Redesigning a minibinder against excinuclease ABC subunit A

The target is excinuclease ABC subunit A from Ideonella, possibly a single domain of it.

Target sequence: MKSTKHSLIAVALMALSVAAAAKNVPTYVPWDSVVSDLKQEGTLQGIELRFGSASAQGLTIKSSTTLQHKEIPFPEPTRQAPSDEALCQKALKQVLIRAVEQARREGANAVVGVVSQVAQHRLDSPANAQCRSGLSGAVAGVSIQFAVLP

Starting binder sequence: GEEEEEEEKEEEVEEVKKEMEKEAEKRLKELLEIKKEKEEGEITEEEAEEKIFKVMKRIILSFDKKIDEFEGEFLEELFDFMDKLLYLILIAIA

The predicted pose of the binder on its target:
């Protein structure tokens, strides 16, 4: 054990190691898995979602924005936390709920060009979303455009 | 202008980091006392686990609330910092 001196050295080495090992990793979830829940709940009433930047081509765009949401592990303790994928799916669901709500406020009937965007981490995929995951949970983010489809 | 707003946000981020560090230190002392009580036989293993769980939950909820108002790069920075602090606490009480 441990003189106080030895404990402080061990803590300093651990702090250095943790800085190098900080977890901020991509987690991928299919858009379809998120959308199916929203459809079952009726959340998408009259609002169409189109994923991937190409889905906005040729449309008249009312406005654009970014949205983010983080999910922390519930329930605790952390070793019983939901998987990164489960937290990511919950975070993406909340982000899309907020996107749909904003579409309605702006008089749009579609949210298009949906791409994953958390700070500099971007995934432009019509099939999959990306979250950033760590010990404290997952962050989902999107860049979106609001449109009125014919 | 825009430069001044970014500097103000950077200062807010650093201030939140300081608040999180201060709370992490306070909670770590609390957790180490629980560990000591268990090692000295003052509480059972089950009692210690329950107490540690409650403190960890308080930490996570407190940090979540502190960073909730940030977006973009600032949120990601604080999320990473929160993650680092939680890892350090877990290592210290292992």

All structures here are predictions, and it is computation, not measurement, that decides whether a mutation helps, harms or leaves binding unchanged.

1. What happens if the binder takes Asp64 to Gly, Asp68 to Gln, Glu76 to Asp and Phe79 to Met? The calculation strongly disfavors the set and finds no reliable binding pose. In the starting design, Asp64 and Asp68 form salt bridges with the target's Lys70, Glu76 hydrogen-bonds to its Asn24 and His121, and Phe79 covers its Ser136 to Val139 stretch. With all these disturbed together, no single mutation can be blamed. The starting design remains the incumbent, the best so far.

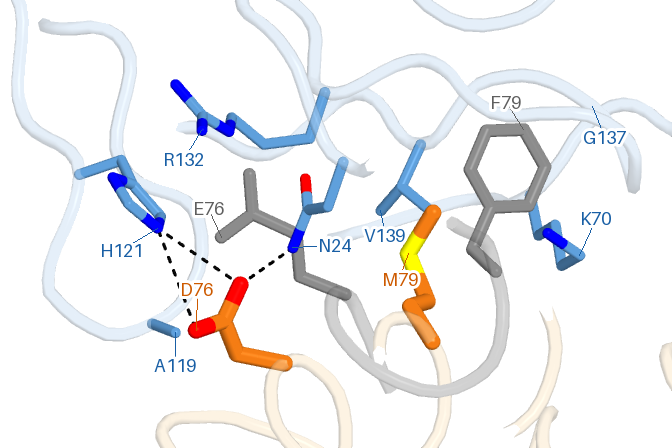
Phe79 to Met and Glu76 to Asp near the target's Asn24, Lys70, His121 and Val139, with old side chains gray, new ones orange and target residues blue. Here and below, any dashes link polar atoms that lie close in one sampled model; some don't hold up in repeat predictions, and the text doesn't count them.

2. How does the binder fare with Lys57 to Arg, Lys84 to Leu and Tyr87 to Glu? This round is strongly favored and becomes the incumbent. In the second helix, Lys57 only grazed the target's Glu76. Arg57 lies along that target loop and hydrogen-bonds to the backbone of its Phe74 and Pro75, a job well suited to arginine's broad, donor-rich tip. Leu84 has no lasting contact, and Glu87 meets the target's Leu135 as tyrosine did. Arginine is the likeliest contributor, though it is not tested alone.

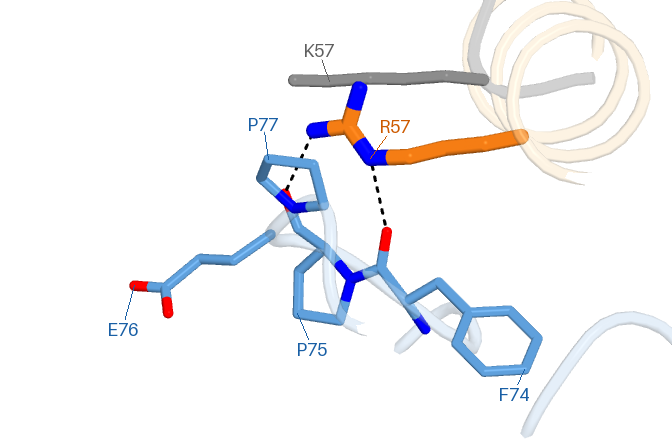
Lys57 to Arg beside the target's Phe74, Pro75, Glu76 and Pro77.

3. What about Glu25 to Tyr with Asp64 to Trp? The pair is heavily disfavored. Position 25 stays clear of the target. Trp64 reaches further than aspartate, to the target's Ser136 and Val139, but gives up the salt bridge with its Lys70. The binder also loses its hold on the target's Gln68. The added surface apparently cannot repay those losses.

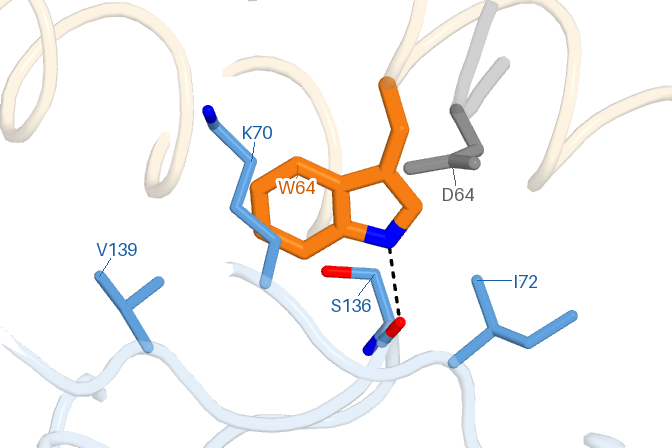
Asp64 to Trp among the target's Lys70, Ile72, Ser136 and Val139.

4. Suppose the mutations are Lys29 to Arg, Glu50 to Asp, Phe70 to Tyr and Phe79 to Glu? The calculation comes down hard against them. Glu79 pairs with the target's Lys70 but abandons the patch that the ring covered, while the binder's Asp68 loses its own bridge to that lysine. Asp50 drops a salt bridge with the target's Arg79, Tyr70 drops a backbone hydrogen bond to its Gln68, and position 29 makes no steady contact. Putting a charge on a largely nonpolar patch is one plausible cost.

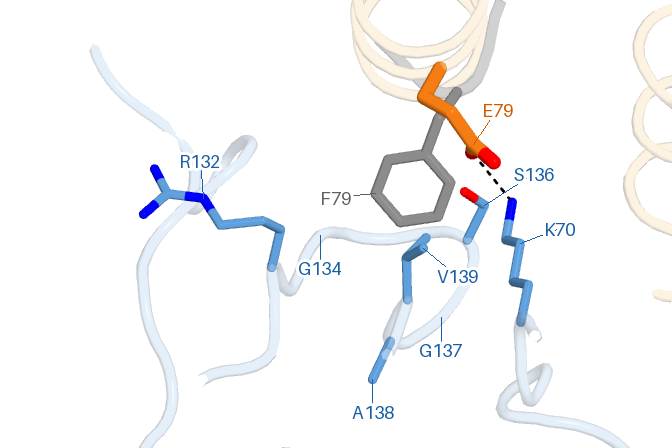
Phe79 to Glu near the target's Lys70, Ser136, Gly137, Ala138 and Val139.

5. What comes of Glu76 to Met and Asp80 to Asn, both in the third helix? They are favored, and the incumbent now carries both. Met76 trades hydrogen bonds with the target's Asn24 and His121 for wider contact with its Val118, Ala119, Arg132 and Val139. Asn80 merely brushes the target's Asn24, to which aspartate was hydrogen-bonded. A flexible, nonpolar side chain probably suits these strand residues better than an acid does.

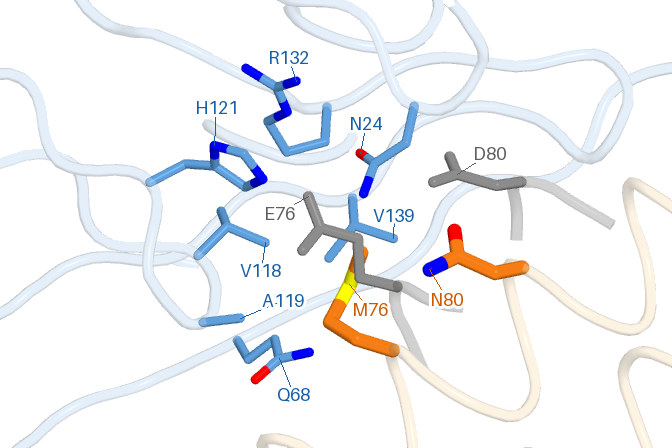
Glu76 to Met and Asp80 to Asn near the target's Asn24, Val118, Ala119, Arg132 and Val139.

6. How do Glu49 to Leu, Gly72 to Leu, Leu75 to Val and Ile91 to Leu perform together? They are disfavored by a wide margin, and the pose shifts. Gly72, in the loop before the third helix, made a backbone hydrogen bond to the target's Gln68; leucine touches that residue without the bond. The shorter Val75 hardly reaches Gln68 and leaves the target's Lys70. Positions 49 and 91 are marginal throughout, so the damage likely lies around the loop.

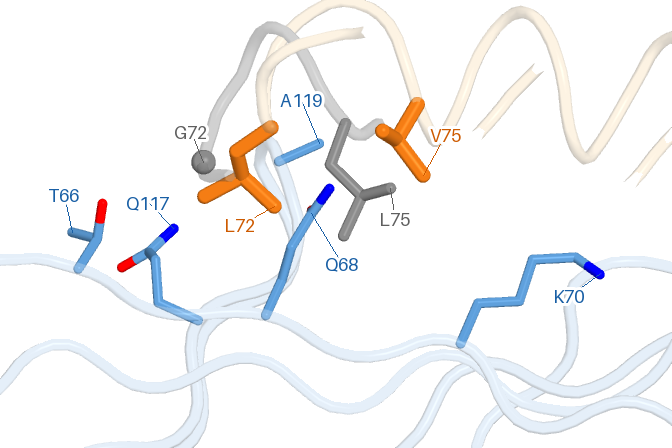
Gly72 to Leu and Leu75 to Val near the target's Gln68, Lys70 and Ala119.

7. Do Glu39 to Tyr and Met82 to Ile make a difference? The calculation is about indifferent, so the incumbent stays. Position 39 is away from the interface, and Ile82 keeps only a trace of methionine's contact with the target's Ser136. That contact seems dispensable, although small gains elsewhere may offset its loss.

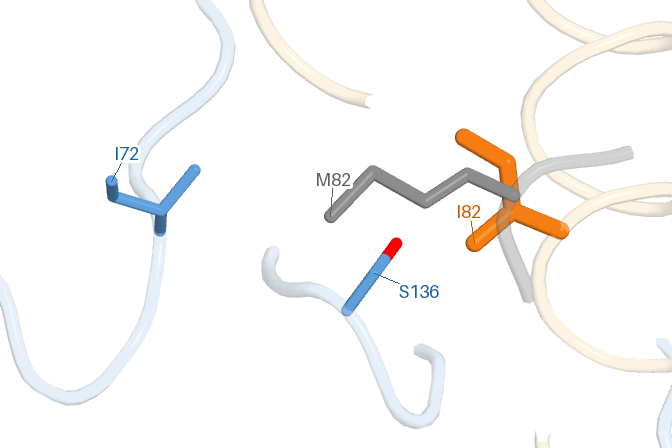
Met82 to Ile beside the target's Ile72 and Ser136.

8. What does Leu61 to Lys do by itself? It is sharply disfavored. Leu61 lightly touched the target's Ile72 and Pro75, and lysine holds neither. One helical turn away, the binder's Arg57 loses its hydrogen bond to the target's Phe74 and its contacts with Glu76 and Pro77. In this design, the cost may come from unsettling that neighbor.

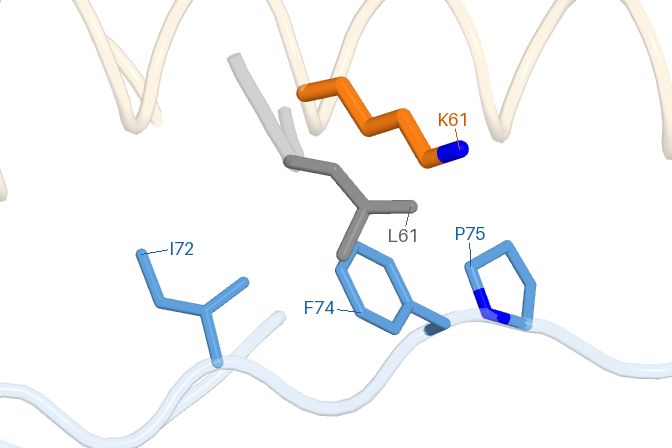
Leu61 to Lys near the target's Ile72, Phe74 and Pro75.

9. And Asp83 to Asn on its own? The calculation favors it, giving a new incumbent with a shifted pose. Asn83 keeps aspartate's hydrogen bonds to the target's Leu135 and Ser136 and adds one to the backbone of its Lys23. An amide can donate hydrogen bonds as well as accept them, which may let it link these target loops as a carboxylate cannot.

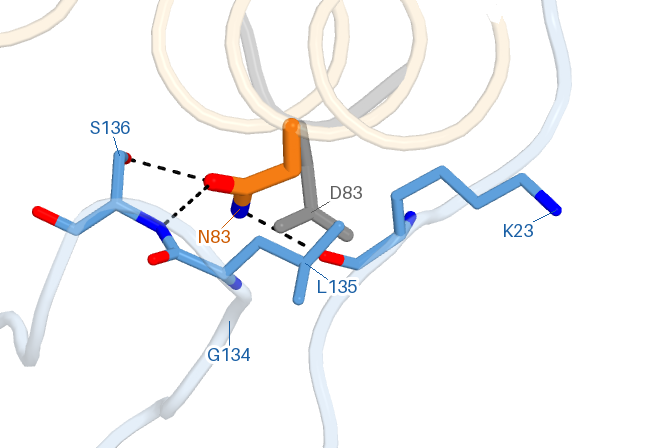
Asp83 to Asn among the target's Lys23, Gly134, Leu135 and Ser136, with the old binder laid onto the new pose.

10. Where do Leu61 to Lys, Glu71 to Ser, Met82 to Ala and Leu84 to Ala lead? The set is favored, and all four pass into the incumbent. Ala82 retreats from the target's Ser136, while Ala84 leaves its Val18 but still meets its Lys23. Lys61 and Ser71 touch the target only faintly, like their predecessors. The contacts do not clearly explain the gain. This time, however, the binder's Arg57 keeps its grip and regains the target's Glu76, so the effect of Lys61 evidently depends on its surroundings.

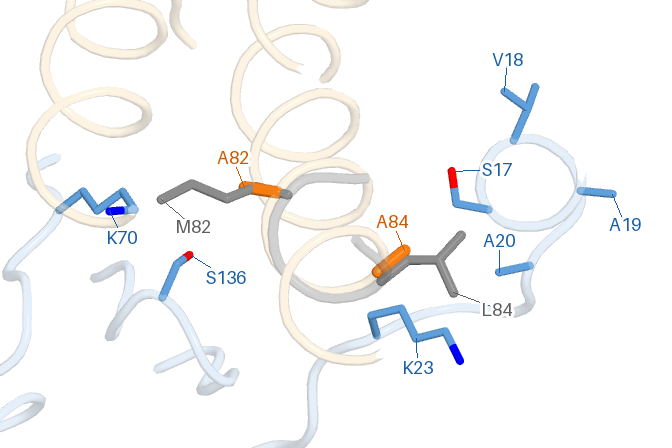
Leu84 to Ala and Met82 to Ala near the target's Val18, Lys23 and Ser136.

11. What follows from Glu21 to Asp, in the first helix? It is severely disfavored, and no dependable pose emerges. Glu21 only skimmed the target's Met14, so contacts do not account for this. Aspartate is a poorer helix former, but that explanation is a guess.

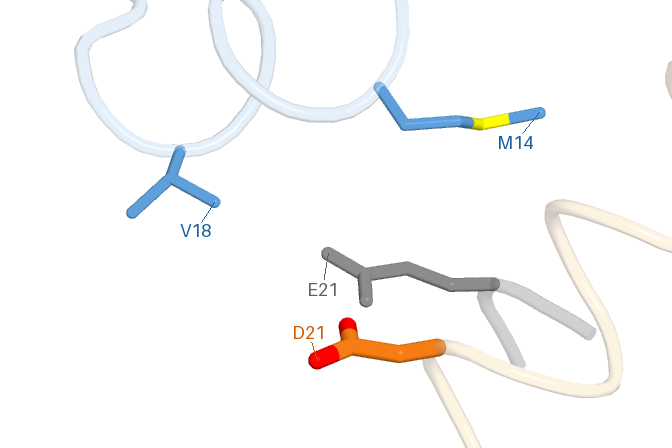
Glu21 to Asp near the target's Met14 and Val18, with the variant laid onto the earlier design's pose.

12. How does the calculation treat Asp64 to Ser, Phe79 to Tyr, Asn80 to Gln and Ala84 to Leu? It disfavors them. Tyr79 adds hydrogen bonds to the target's backbone at Arg132, Gly134 and Gly137, Gln80 adds one at its Ala22, and Leu84 moves from its Lys23 to its Ala15. But Ser64 cannot keep the salt bridge with the target's Lys70, and in the shifted pose the binder's Arg57 loses some contact. Extra hydrogen bonds do not guarantee better predicted binding.

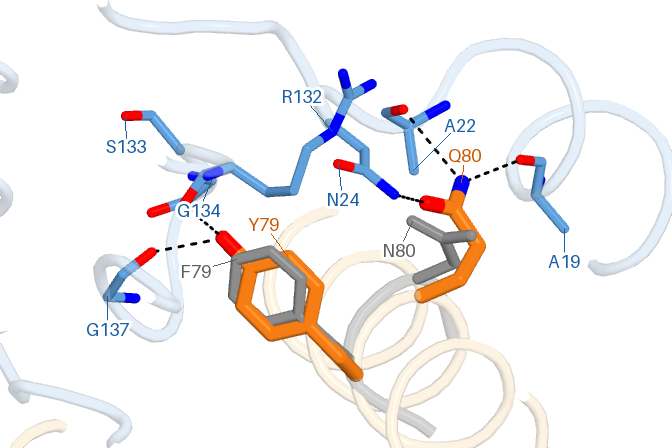
Phe79 to Tyr and Asn80 to Gln near the target's Ala22, Asn24, Arg132, Gly134 and Gly137.

13. What is the effect of Glu25 to Lys, Gly72 to Ala and Leu85 to Phe? The trio is strongly disfavored, and the pose moves. Ala72 loses the backbone hydrogen bond to the target's Gln68, as leucine did in round 6. Phe85 loses light contacts with the target's Met14 and Ser17, and position 25 remains out of reach. The loop may need glycine's backbone freedom, though neither replacement is tested alone.

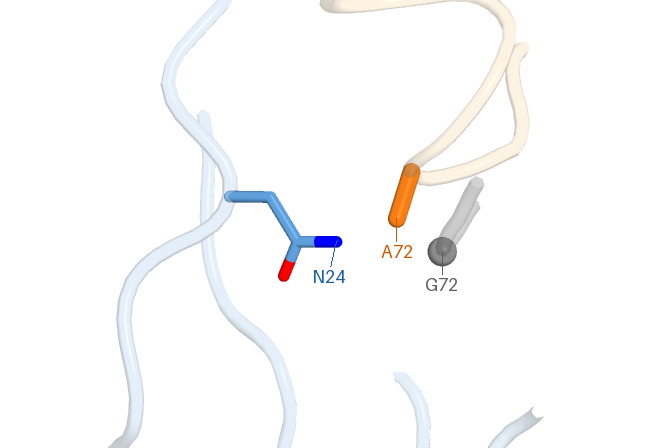
Gly72 to Ala with the target's Asn24, the old binder laid onto the new pose.

14. How about Met76 to Lys, Phe81 to Lys and Asn83 to Glu? The calculation heavily disfavors them and settles on no credible pose. Met76 rested against the target's Val118 and Ala119, Phe81 against its Val18, and Asn83 bonded to its backbone. Each becomes charged, probably a poor match for nonpolar surfaces and for a site that appears to reward a hydrogen-bond donor.

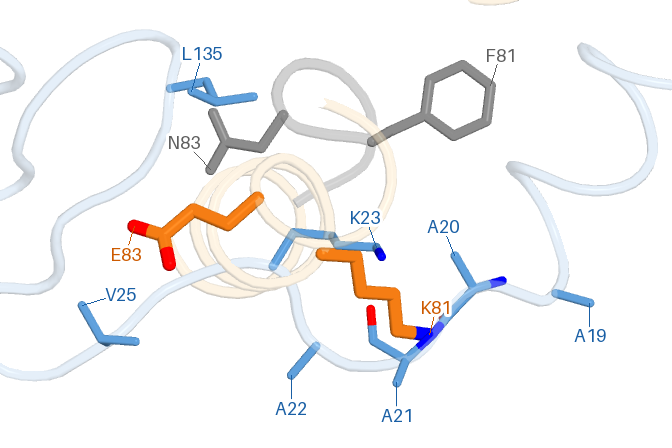
Asn83 to Glu and Phe81 to Lys near the target's Ala19 to Lys23 stretch and Leu135, with the variant laid onto the earlier design's pose.

15. What if the only mutation is Phe79 to Leu? It is disfavored. Leucine keeps the target's Lys70 and Val139 but no longer reaches its Asn24, Arg132, Ser133 or Gly137. Being nonpolar is apparently not enough here; the broad, flat ring seems to matter.

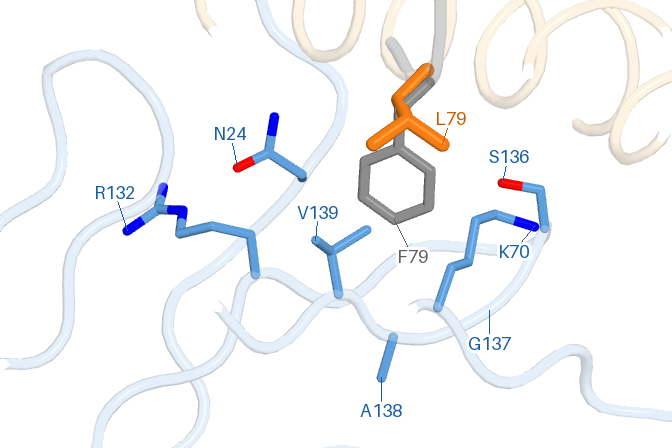
Phe79 to Leu among the target's Asn24, Lys70, Arg132, Gly137 and Val139.

16. And if Phe79 to Leu comes with Phe53 to Trp, Phe81 to Leu and Ala82 to Ile? This round is strongly disfavored. Leu79 covers the same reduced patch, Leu81 lets go of the target's Val18, and Ile82 still scarcely meets its Ser136. Trp53 moves from the target's Phe74 to its Pro77, Thr78 and Arg79, bonding to the Thr78 backbone. The companions appear to deepen the loss, perhaps through the removal of another ring at position 81.

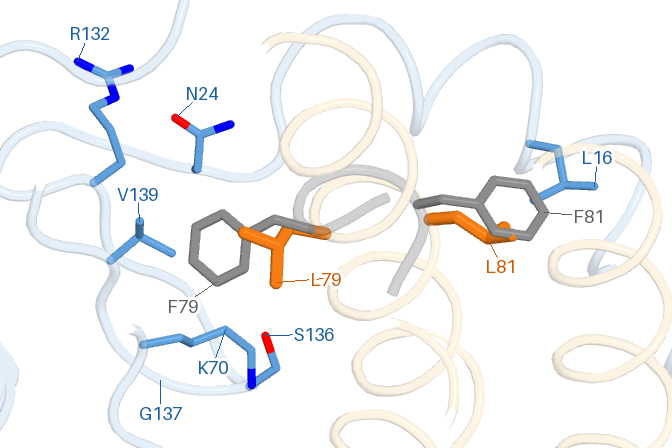
Phe79 to Leu and Phe81 to Leu near the target's Leu16, Asn24, Lys70 and Val139.

17. What does Ala24 to Met bring? It is neither favored nor disfavored, and the incumbent stands. Methionine reaches from the binder's first helix to the target's Val11, where alanine had no steady contact, but this peripheral touch seems to count for little.

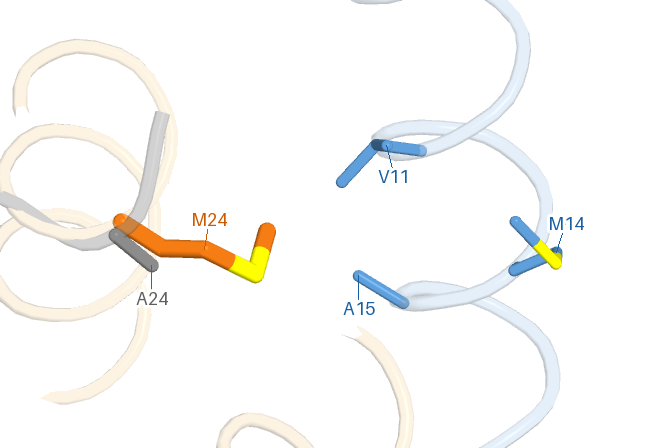
Ala24 to Met near the target's Val11, Met14 and Ala15.

The best design overall comes from round 10, and the calculation strongly favors it over the start, with a confidently predicted interface. It carries Arg57, Lys61, Ser71, Met76, Asn80, Ala82, Asn83, Ala84 and Glu87.

Final binder sequence: GEEEEEEEKEEEVEEVKKEMEKEAEKRLKELLEIKKEKEEGEITEEEAEEKIFKVMRRIIKSFDKKIDEFSGEFLMELFNFANALLELILIAIA

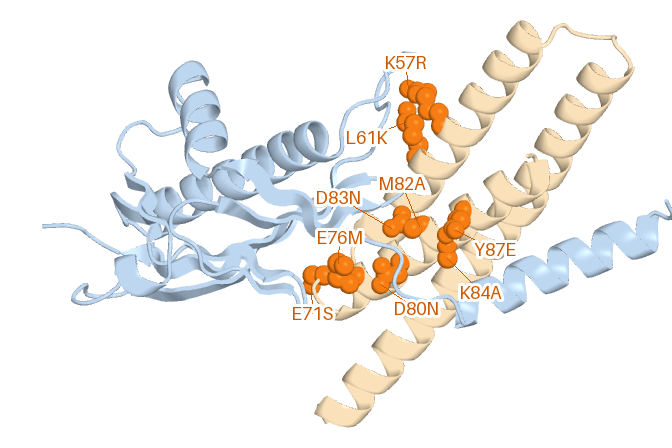
The whole final complex, with the target pale blue, the binder pale orange and side chains that differ from the start shown as orange spheres.

What does this target want from a binder? On the second helix, the predictions favor arginine at 57 to bond with the target's Phe74 and Pro75 backbone, nonpolar Phe53 and Ile60 along the same target loop, and an acid at 64 facing its Lys70. They favor keeping Gly72 and Leu75 against the target's Gln68.

On the third helix, they favor methionine at 76 against the target's Val118 and Ala119, phenylalanine at 79 over its Gly137 and Val139, and asparagine at 83 between its Lys23 and Ser136. In support, the binder's Asn80 hydrogen-bonds to the target's Asn24, Phe81 meets its Val18, and Glu87 forms a salt bridge with its Lys23. Alanine suffices at 82 and 84.

The predictions argue against charges at 76, 79 and 83, a smaller side chain at 79, any side chain at 72, and giving up the salt bridge at 64, although much of that evidence comes from combined mutations. They also counsel care with lightly touching positions such as 21 and 61, where a single mutation can cost far more than its contacts suggest.